# Designing a helical minibinder for a HEAT repeat protein

How can a small protein cover a patch of mostly nonpolar side chains while also satisfying the charge and backbone groups around it? That is the problem posed by this site on a HEAT repeat domain-containing protein from Chloroflexota.

Target sequence: MMARIEAGVLRAHRTDADPNVKRTTLEALGYCLLPEVNEALLAASKTSDAKLLASACLAMGHTCDSARWSKLVAGSLDHAVDFVRTAAVHACGELQLQSAVPQILELAMDGEPDTVSQAVWALGEIGGTDARAALYQLQGLAEKDAELSEEIEEAIATLELLSGEIDFDLMDGTDDDDPDVEDSPRRKAA

Starting binder, 64 residues: MTKEEVKARLDEIYDELLAEGYGGDPIEMIDALEARLMERLGEENRKFIDKMMYLILLFHRLNS

In silico complex, binder last:
């Protein structure tokens, strides 16, 4: 069944004249396991249509194939159109692209609201030392913005969960002399 | 679960639903498939199950 569904969506992407159908099907094809999807994504990445390019970036993230798509996705982080940058940020989060962290932090500090929200989310998904430092820096800058502070706290929680960190055996809690979390049972099972 | 493992379970459940007499109404089949996938695979696969349901619904819409 699923193979027939995936082939039908690919056929619709290739043959339908409606631009909305072409974009919607392209985004959905990122969840498919069809080799032909790589060709469709590569062709879409060469378009001058910013809406289609944003859909291609989202779909590249959905593939979880960072070796294939990271360079193209990261190249869209400085695109002139804001929703292309937002789609590229989201895809970097899904691909866990560590090398994009400095540019994603820059977008979190100076982007449009939707781009800022996606950049904060992406830092939590990417994880690692640079993403953690970026989220703590953003937390300090956002202390008077309750909605953004909540998004940053959620991203930090995601980052700590994915790294297997839990925290603080020490109460009184204060301590954060070492921000690295240790003794996380979830992480040590590996 | 991997994406391939979820898709294989989806195909298995689809065949079970066909054997139980589903398949006359595409919407009834999609609803039963989603419910059974959530029951068997659990919340940890929810995001990917939702994406698979979206792909099936999109296919049905394109072919109606």
């Amino acid at each position: 069944m699923m193979a027939r569904i995936e082939a039908g969506v690919l056929r619709a992407h290739r043959t339908d004249a409606d631009p909305n159908v072409k974009r919607t099907t392209l985004e959905a094809l990122g969840y498919c396991l069809l080799p032909e999807v790589n060709e469709a994504l590569l062709a879409a990445s060469k378009t001058s249509d910013a809406k289609l390019l944003a859909s291609a970036c989202l779909a590249m993230g959905h593939t979880c194939d960072s070796a294939r798509w990271s360079k193209l996705v990261a190249g869209s982080l400085d695109h002139a159109v804001d929703f292309v940058r937002t789609a590229a940020v989201h895809a970097c989060g899904e691909l866990q692209l560590q090398s994009a962290v400095p540019q994603i932090l820059e977008l979190a500090m100076d982007g449009e609201p939707d781009t800022v929200s996606q950049a904060v989310w992406a830092l939590g998904e990417i994880g690692g030392t640079d993403a953690r430092a970026a989220l703590y820096q953003l937390q300090g800058l956002a202390e008077k913005d309750a909605e953004l502070s909540e998004e940053i706290e959620e991203a930090i929680a995601t980052l700590e969960l994915l790294s297997g960190e839990i925290d603080f055996d020490l109460m009184d809690g204060t301590d954060d002399d070492d921000p690295d979390v240790e003794d996380s049972p979830r992480r040590k099972a590996a | 679960m991997t994406k391939e493992e979820v898709k294989a379970r989806l195909d298995e459940i689809y065949d079970e639903l066909l054997a139980e007499g589903y398949g006359g109404d595409p919407i009834e089949m999609i609803d039963a498939l989603e419910a059974r996938l959530m029951e068997r695979l659990g919340e940890e696969n929810r995001k990917f199950i939702d994406k698979m349901m979206y792909l099936i619904l999109l296919f049905h819409r394109l072919n109606s």

At the outset, binder helix 3 lays Leu55, Ile56, Leu58, Phe59 and Leu62 across target residues that include Met2, Ile5, Ala12, Thr24 and Ala28. Binder helix 1 meets the target's Met1, Met2 and Glu6.

Every structure here, and every gain, loss or tie, is a computed estimate rather than a measurement. Each candidate is made from, and compared with, the best design so far, called the template.

## Met52Phe

Does Met52Phe improve recognition of the target? Yes, predicted recognition improves.

On binder helix 3, methionine only grazes target Met2 and Tyr31, whereas phenylalanine rests against Met2. Binder Leu55 also gains contact with both, while Phe59 loses target Arg4. The rigid ring may fill this nonpolar space better than a flexible chain. This candidate becomes the template.

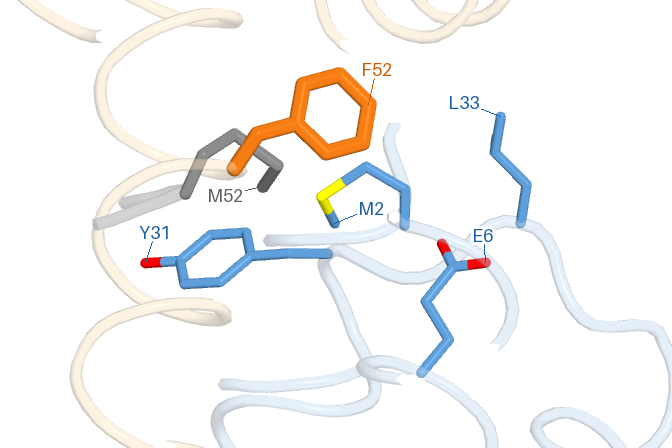
Met52Phe is shown near target Met2, Glu6, Tyr31 and Leu33, with the old side chain gray, the new one orange and target residues blue. Each close-up shows one of several predicted models, with close polar atoms joined by dashes; the discussion ignores those that don't recur across predictions.

## Lys47Arg

True or false: the Lys47Arg candidate and the template bind about equally? True, according to the prediction.

The helix 3 lysine brushes target Ala190, and arginine finds no lasting partner. The charge is conserved and there is apparently little contact to lose. The template keeps Lys47.

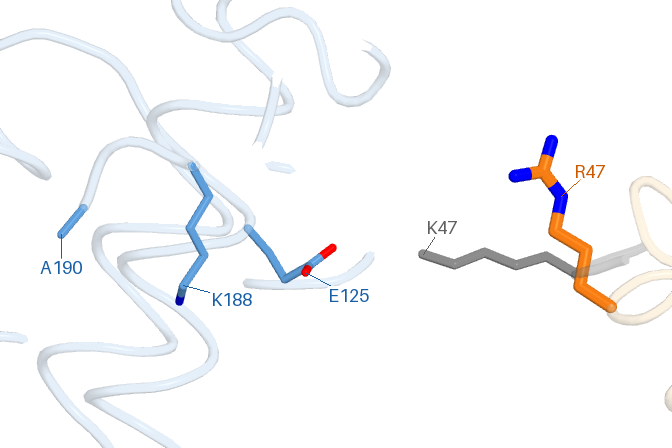
Lys47Arg is shown with target Glu125, Lys188 and Ala190.

## Lys47Leu and Phe59Tyr

Do Lys47Leu and Phe59Tyr together favor or disfavor binding? They are predicted to do neither.

Both lie on helix 3. Leucine gives up the faint contact with target Ala190, while tyrosine covers target Ile5 and Gly8 just as phenylalanine does. The shared aromatic ring probably does the work there. Neither substitution is kept.

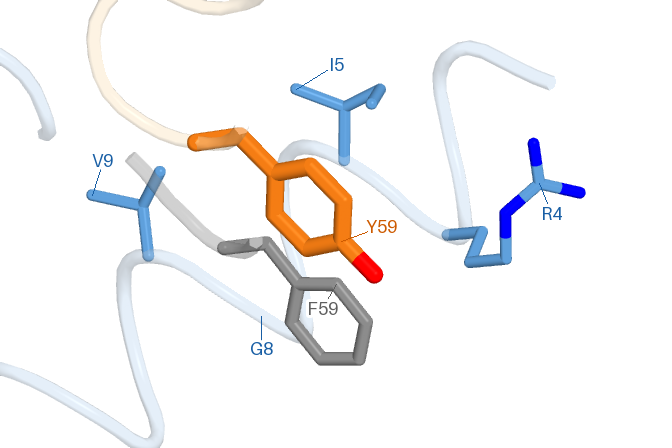
Phe59Tyr is shown with target Arg4, Ile5, Gly8 and Val9.

## Lys7Arg and Leu10Val

Is binding preserved, improved or reduced after Lys7Arg and Leu10Val? Predicted binding is improved.

On helix 1, arginine retains lysine's salt bridge to target Glu6 and its contacts with Met2 and Leu33. Valine, like leucine, touches target Met2. Elsewhere, binder Lys3 gains a hydrogen bond to the backbone of target Gly30. The helix may sit a little differently, but neither substitution can take the credit alone. Both enter the template.

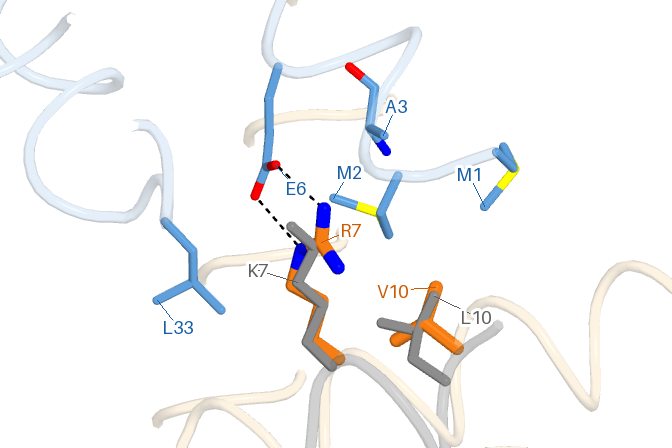
Lys7Arg and Leu10Val are shown with target Met1, Met2, Glu6 and Leu33.

## Asp11Arg and Leu58Met

Does binding go down after Asp11Arg and Leu58Met? Yes, predicted binding falls sharply.

Asp11, on helix 1, hydrogen-bonds to the backbone of target Met1 and Met2. Arginine still touches Met2 but loses those bonds, plausibly because its side chain cannot accept them from backbone NH groups. On helix 3, Met58 keeps target Val9 and Thr24 but trades Thr25 for Ala28. Binder Arg7 and Leu55 also lose contact with target Met2. Either substitution could contribute, and both are dropped.

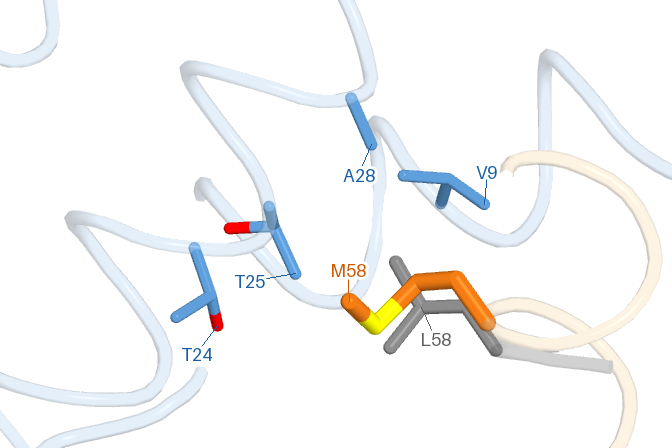
Leu58Met is shown with target Val9, Thr24, Thr25 and Ala28.

## Asp11Gln and Leu55Phe

Do Asp11Gln and Leu55Phe give better recognition of the target? No, modelled recognition is far worse.

Glutamine keeps the backbone bonds to target Met1 and Met2, though without aspartate's charge. On helix 3, Phe55 retains target Ala28 and Cys32, leaves Met2 and Tyr31, and reaches Ile5, Glu6, Val9 and Leu29. Touching more residues need not mean a better fit: the ring may crowd the interface, the missing charge may matter, or both. The template stands.

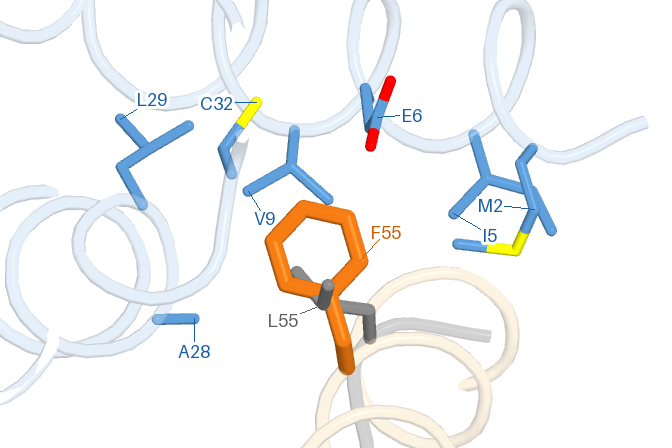
Leu55Phe is shown with target Met2, Ile5, Glu6, Val9, Ala28, Leu29 and Cys32.

## Lys3Trp and Asp11Trp

A candidate with Lys3Trp and Asp11Trp binds about as well as the template: true or false? False, as it is predicted to bind far worse.

In the template, Lys3 on helix 1 hydrogen-bonds to the backbone of target Gly30 and Tyr31, while Asp11 holds that of Met1 and Met2. This candidate cannot be placed reliably on the target, so its contacts are unknown. Bulky rings may disrupt either polar attachment. Neither is carried forward.

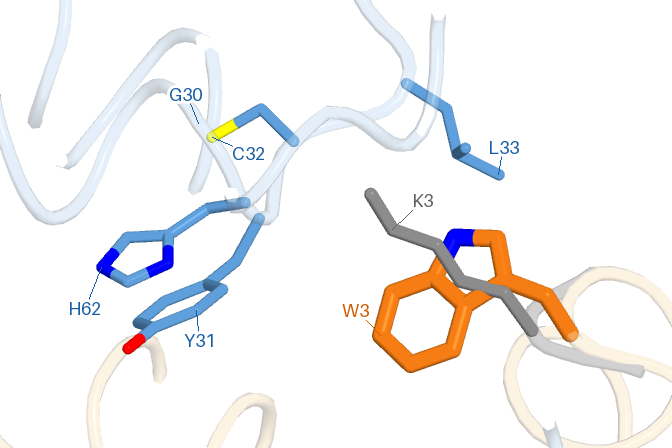
Lys3Trp is shown overlaid on the template's pose, with target Gly30, Tyr31, Cys32, Leu33 and His62.

## Ile13Val

Does Ile13Val help or hinder binding? Neither, in the prediction.

Neither side chain makes steady contact with the target from this helix 1 position, which probably explains the tolerance. Binder Leu62 picks up target Thr25 without evident benefit. Ile13 stays.

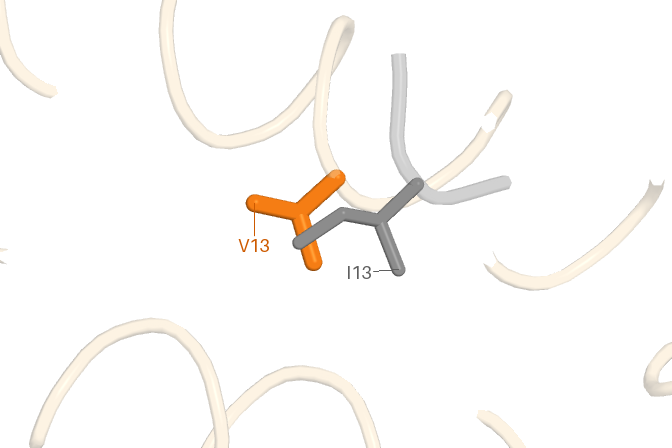
Ile13Val is shown with no target residue near enough to draw.

## Arg7Glu

Following Arg7Glu, is binding maintained, strengthened or weakened? Computed binding is maintained.

The salt bridge from helix 1 to target Glu6 gives way to neighboring negative charges, yet glutamate still lies against target Met2 and Leu33. Binder Asp11 gains packing with target Met1 as Ile56 loses it, and Leu62 reaches target Thr25. The side chain's carbon stem may matter more here than its charge. The template retains Arg7.

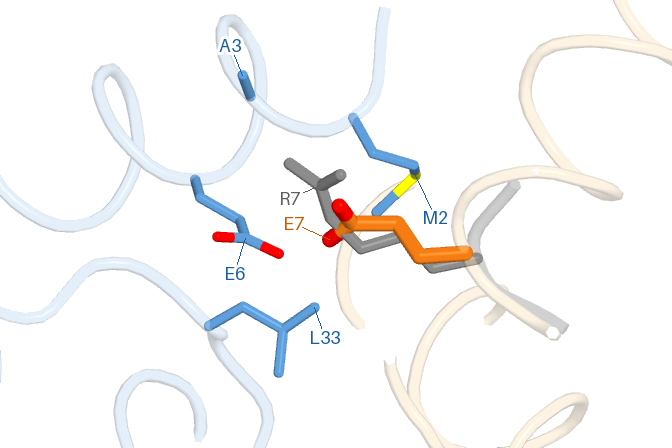
Arg7Glu is shown with target Met2, Ala3, Glu6 and Leu33.

## Val10Leu and Pro26Ser

Does binding drop with Val10Leu and Pro26Ser? No, it is expected to stay level.

Leucine, restored on helix 1, touches target Met2 as valine does, and binder Leu55 gains target Val9. Position 26, on helix 2, has no stable target contact in either form. Position 10 seems to accept either aliphatic side chain, though it is not changed alone here. The template is unchanged.

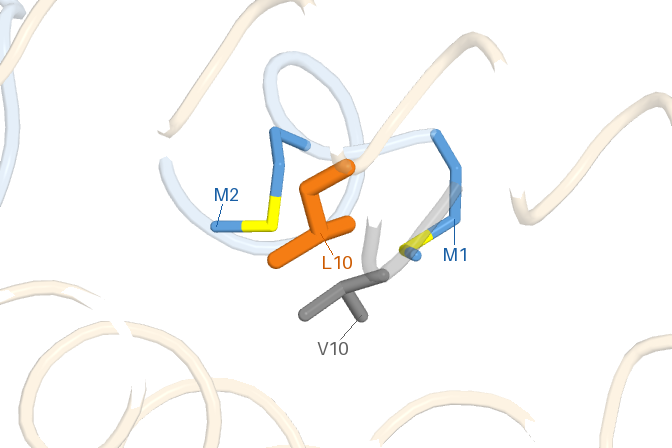
Val10Leu is shown with target Met1 and Met2.

## Lys51Gln

Does Lys51Gln confer better recognition of the target? Yes, modelled recognition improves.

Both side chains lean on target Tyr31 from helix 3. Binder Asp11 gains packing with target Met1, and Leu62 with Thr25, while binder Lys3 loses its bond to Gly30 and its packing against Tyr31. A neutral amide may suit this edge of the patch, but the contacts offer no clear explanation. Gln51 joins the template.

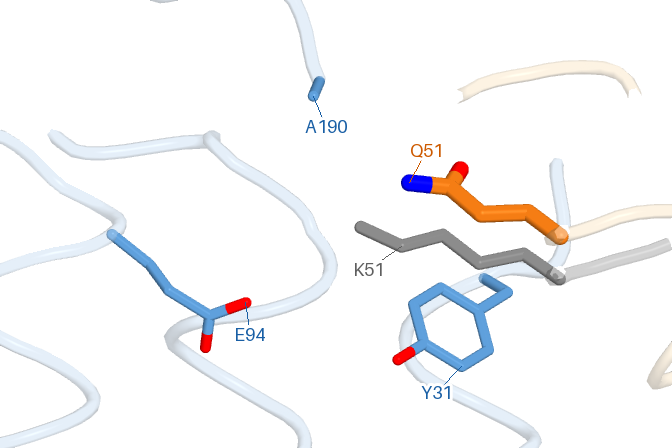
Lys51Gln is shown with target Tyr31, Glu94 and Ala190.

## Lys3Arg

Is it true that the Lys3Arg candidate and the template bind about equally? Yes, their predicted binding is similar.

From helix 1, lysine bonds to the backbone of target Tyr31 and touches Leu33. Arginine only skims these residues, along with target Gly30 and His62. The tie suggests that this hydrogen bond is dispensable. Lys3 remains.

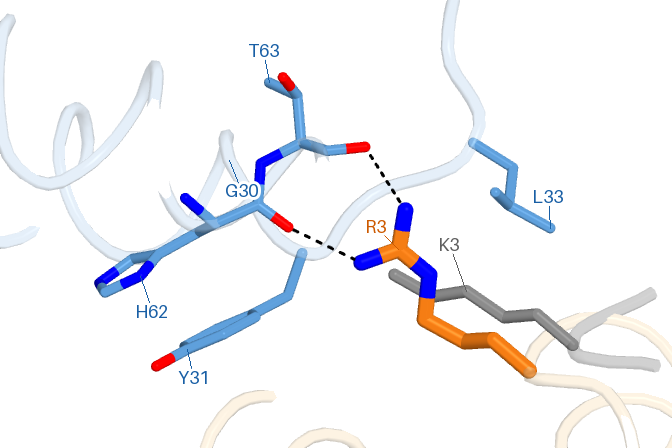
Lys3Arg is shown with target Gly30, Tyr31, Leu33, His62 and Thr63.

## Asp11Trp

Does Asp11Trp by itself favor or disfavor binding? It strongly disfavors predicted binding.

Tryptophan lies against target Met2 and Ile5 but forfeits the backbone bonds to Met1 and Met2, and binder Val10 loses its contact with Met2. This candidate isolates position 11, suggesting that a large nonpolar surface cannot stand in for a compact, charged hydrogen-bond acceptor. The template keeps Asp11.

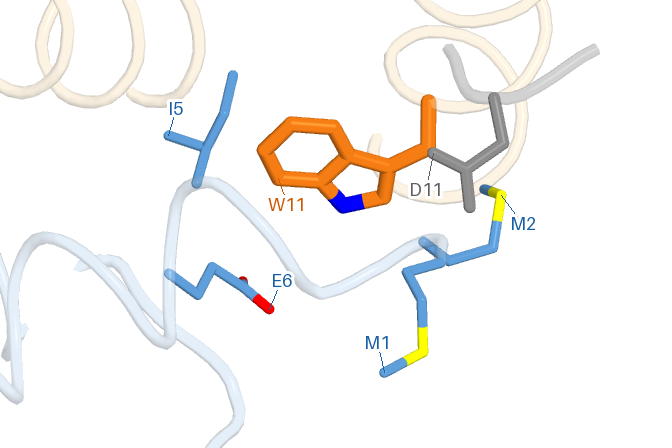
Asp11Trp is shown with target Met1, Met2, Ile5 and Glu6.

## Glu4Ile

Does Glu4Ile leave binding preserved, improved or reduced? Predicted binding is preserved.

Glutamate, early in helix 1, rests against target Leu33. Isoleucine is more hydrophobic but hardly reaches that residue, so it probably buries little new surface. It is not adopted.

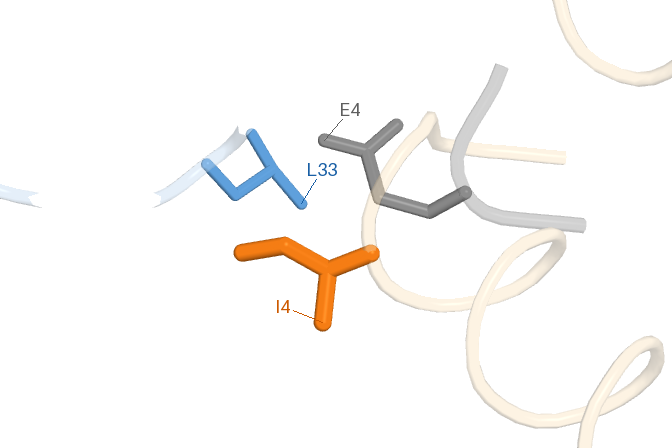
Glu4Ile is shown with target Leu33.

## Glu4Asp

After Glu4Asp, does binding go down? No, computed binding holds steady.

Aspartate keeps the charge on a shorter chain and makes only glancing contact with target Leu33. As with isoleucine, loosening this contact appears to cost little. Glu4 stays.

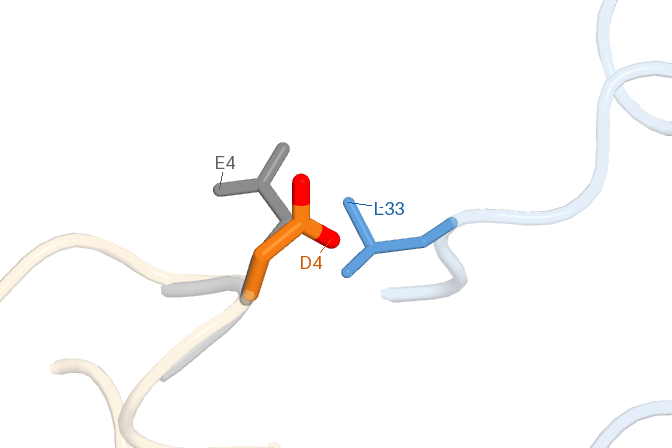
Glu4Asp is shown with target Leu33.

## Phe48Val

Does Phe48Val improve recognition of the target? No, predicted recognition is unaffected.

The helix 3 ring touches Ala190, the target's last residue, and the smaller valine loses that contact. Chain ends are often mobile, which may make this one a poor anchor. The template keeps Phe48.

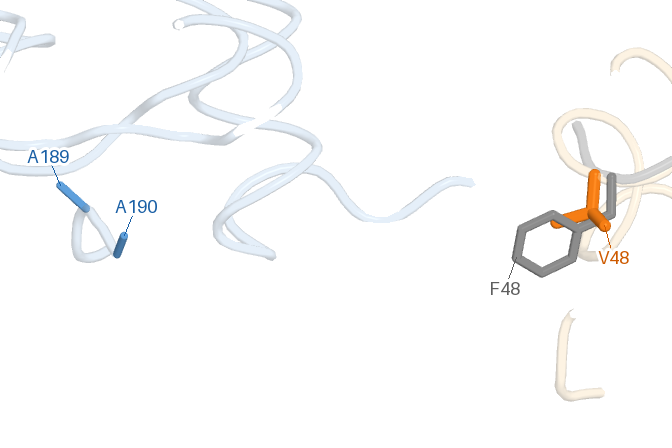
Phe48Val is shown with target Ala189 and Ala190.

## What this target wants from a binder

The best design overall carries Lys7Arg, Leu10Val, Lys51Gln and Met52Phe. It is predicted to bind far better than the starting binder, and its interface is modelled with confidence.

Final sequence: MTKEEVRARVDEIYDELLAEGYGGDPIEMIDALEARLMERLGEENRKFIDQFMYLILLFHRLNS

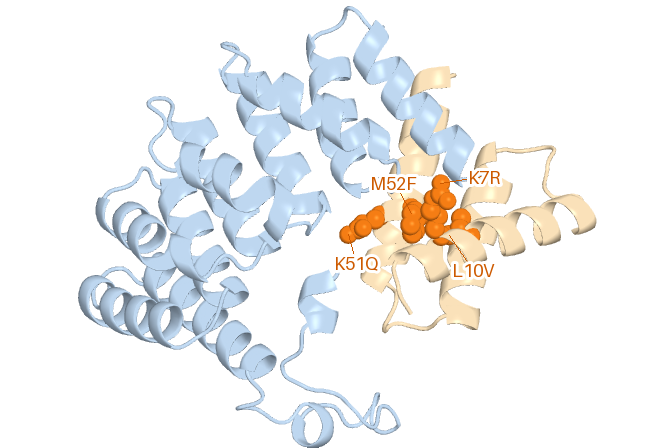
The final complex is shown with the target pale blue, the binder pale orange and the side chains that differ from the start as orange spheres.

The predictions favor a nonpolar face on binder helix 3. Phe52, Leu55 and Ile56 gather around target Met2, while Leu58, an aromatic ring at 59 and Leu62 cover the adjoining target helices. Phenylalanine is preferred to methionine at 52, and glutamine to lysine at 51, beside target Tyr31.

On helix 1, they favor Asp11 bonded to the backbone of target Met1 and Met2, with an aliphatic neighbor at 10. Binder positions 4, 7, 13, 47 and 48 tolerate the substitutions tried, and position 3 accepts arginine.

Above all, the predictions argue against replacing Asp11: every candidate lacking it fares far worse, although only tryptophan is tested alone. Leu55Phe, Leu58Met and Lys3Trp also call for caution, but each appears only alongside the loss of Asp11, so their separate effects remain unknown.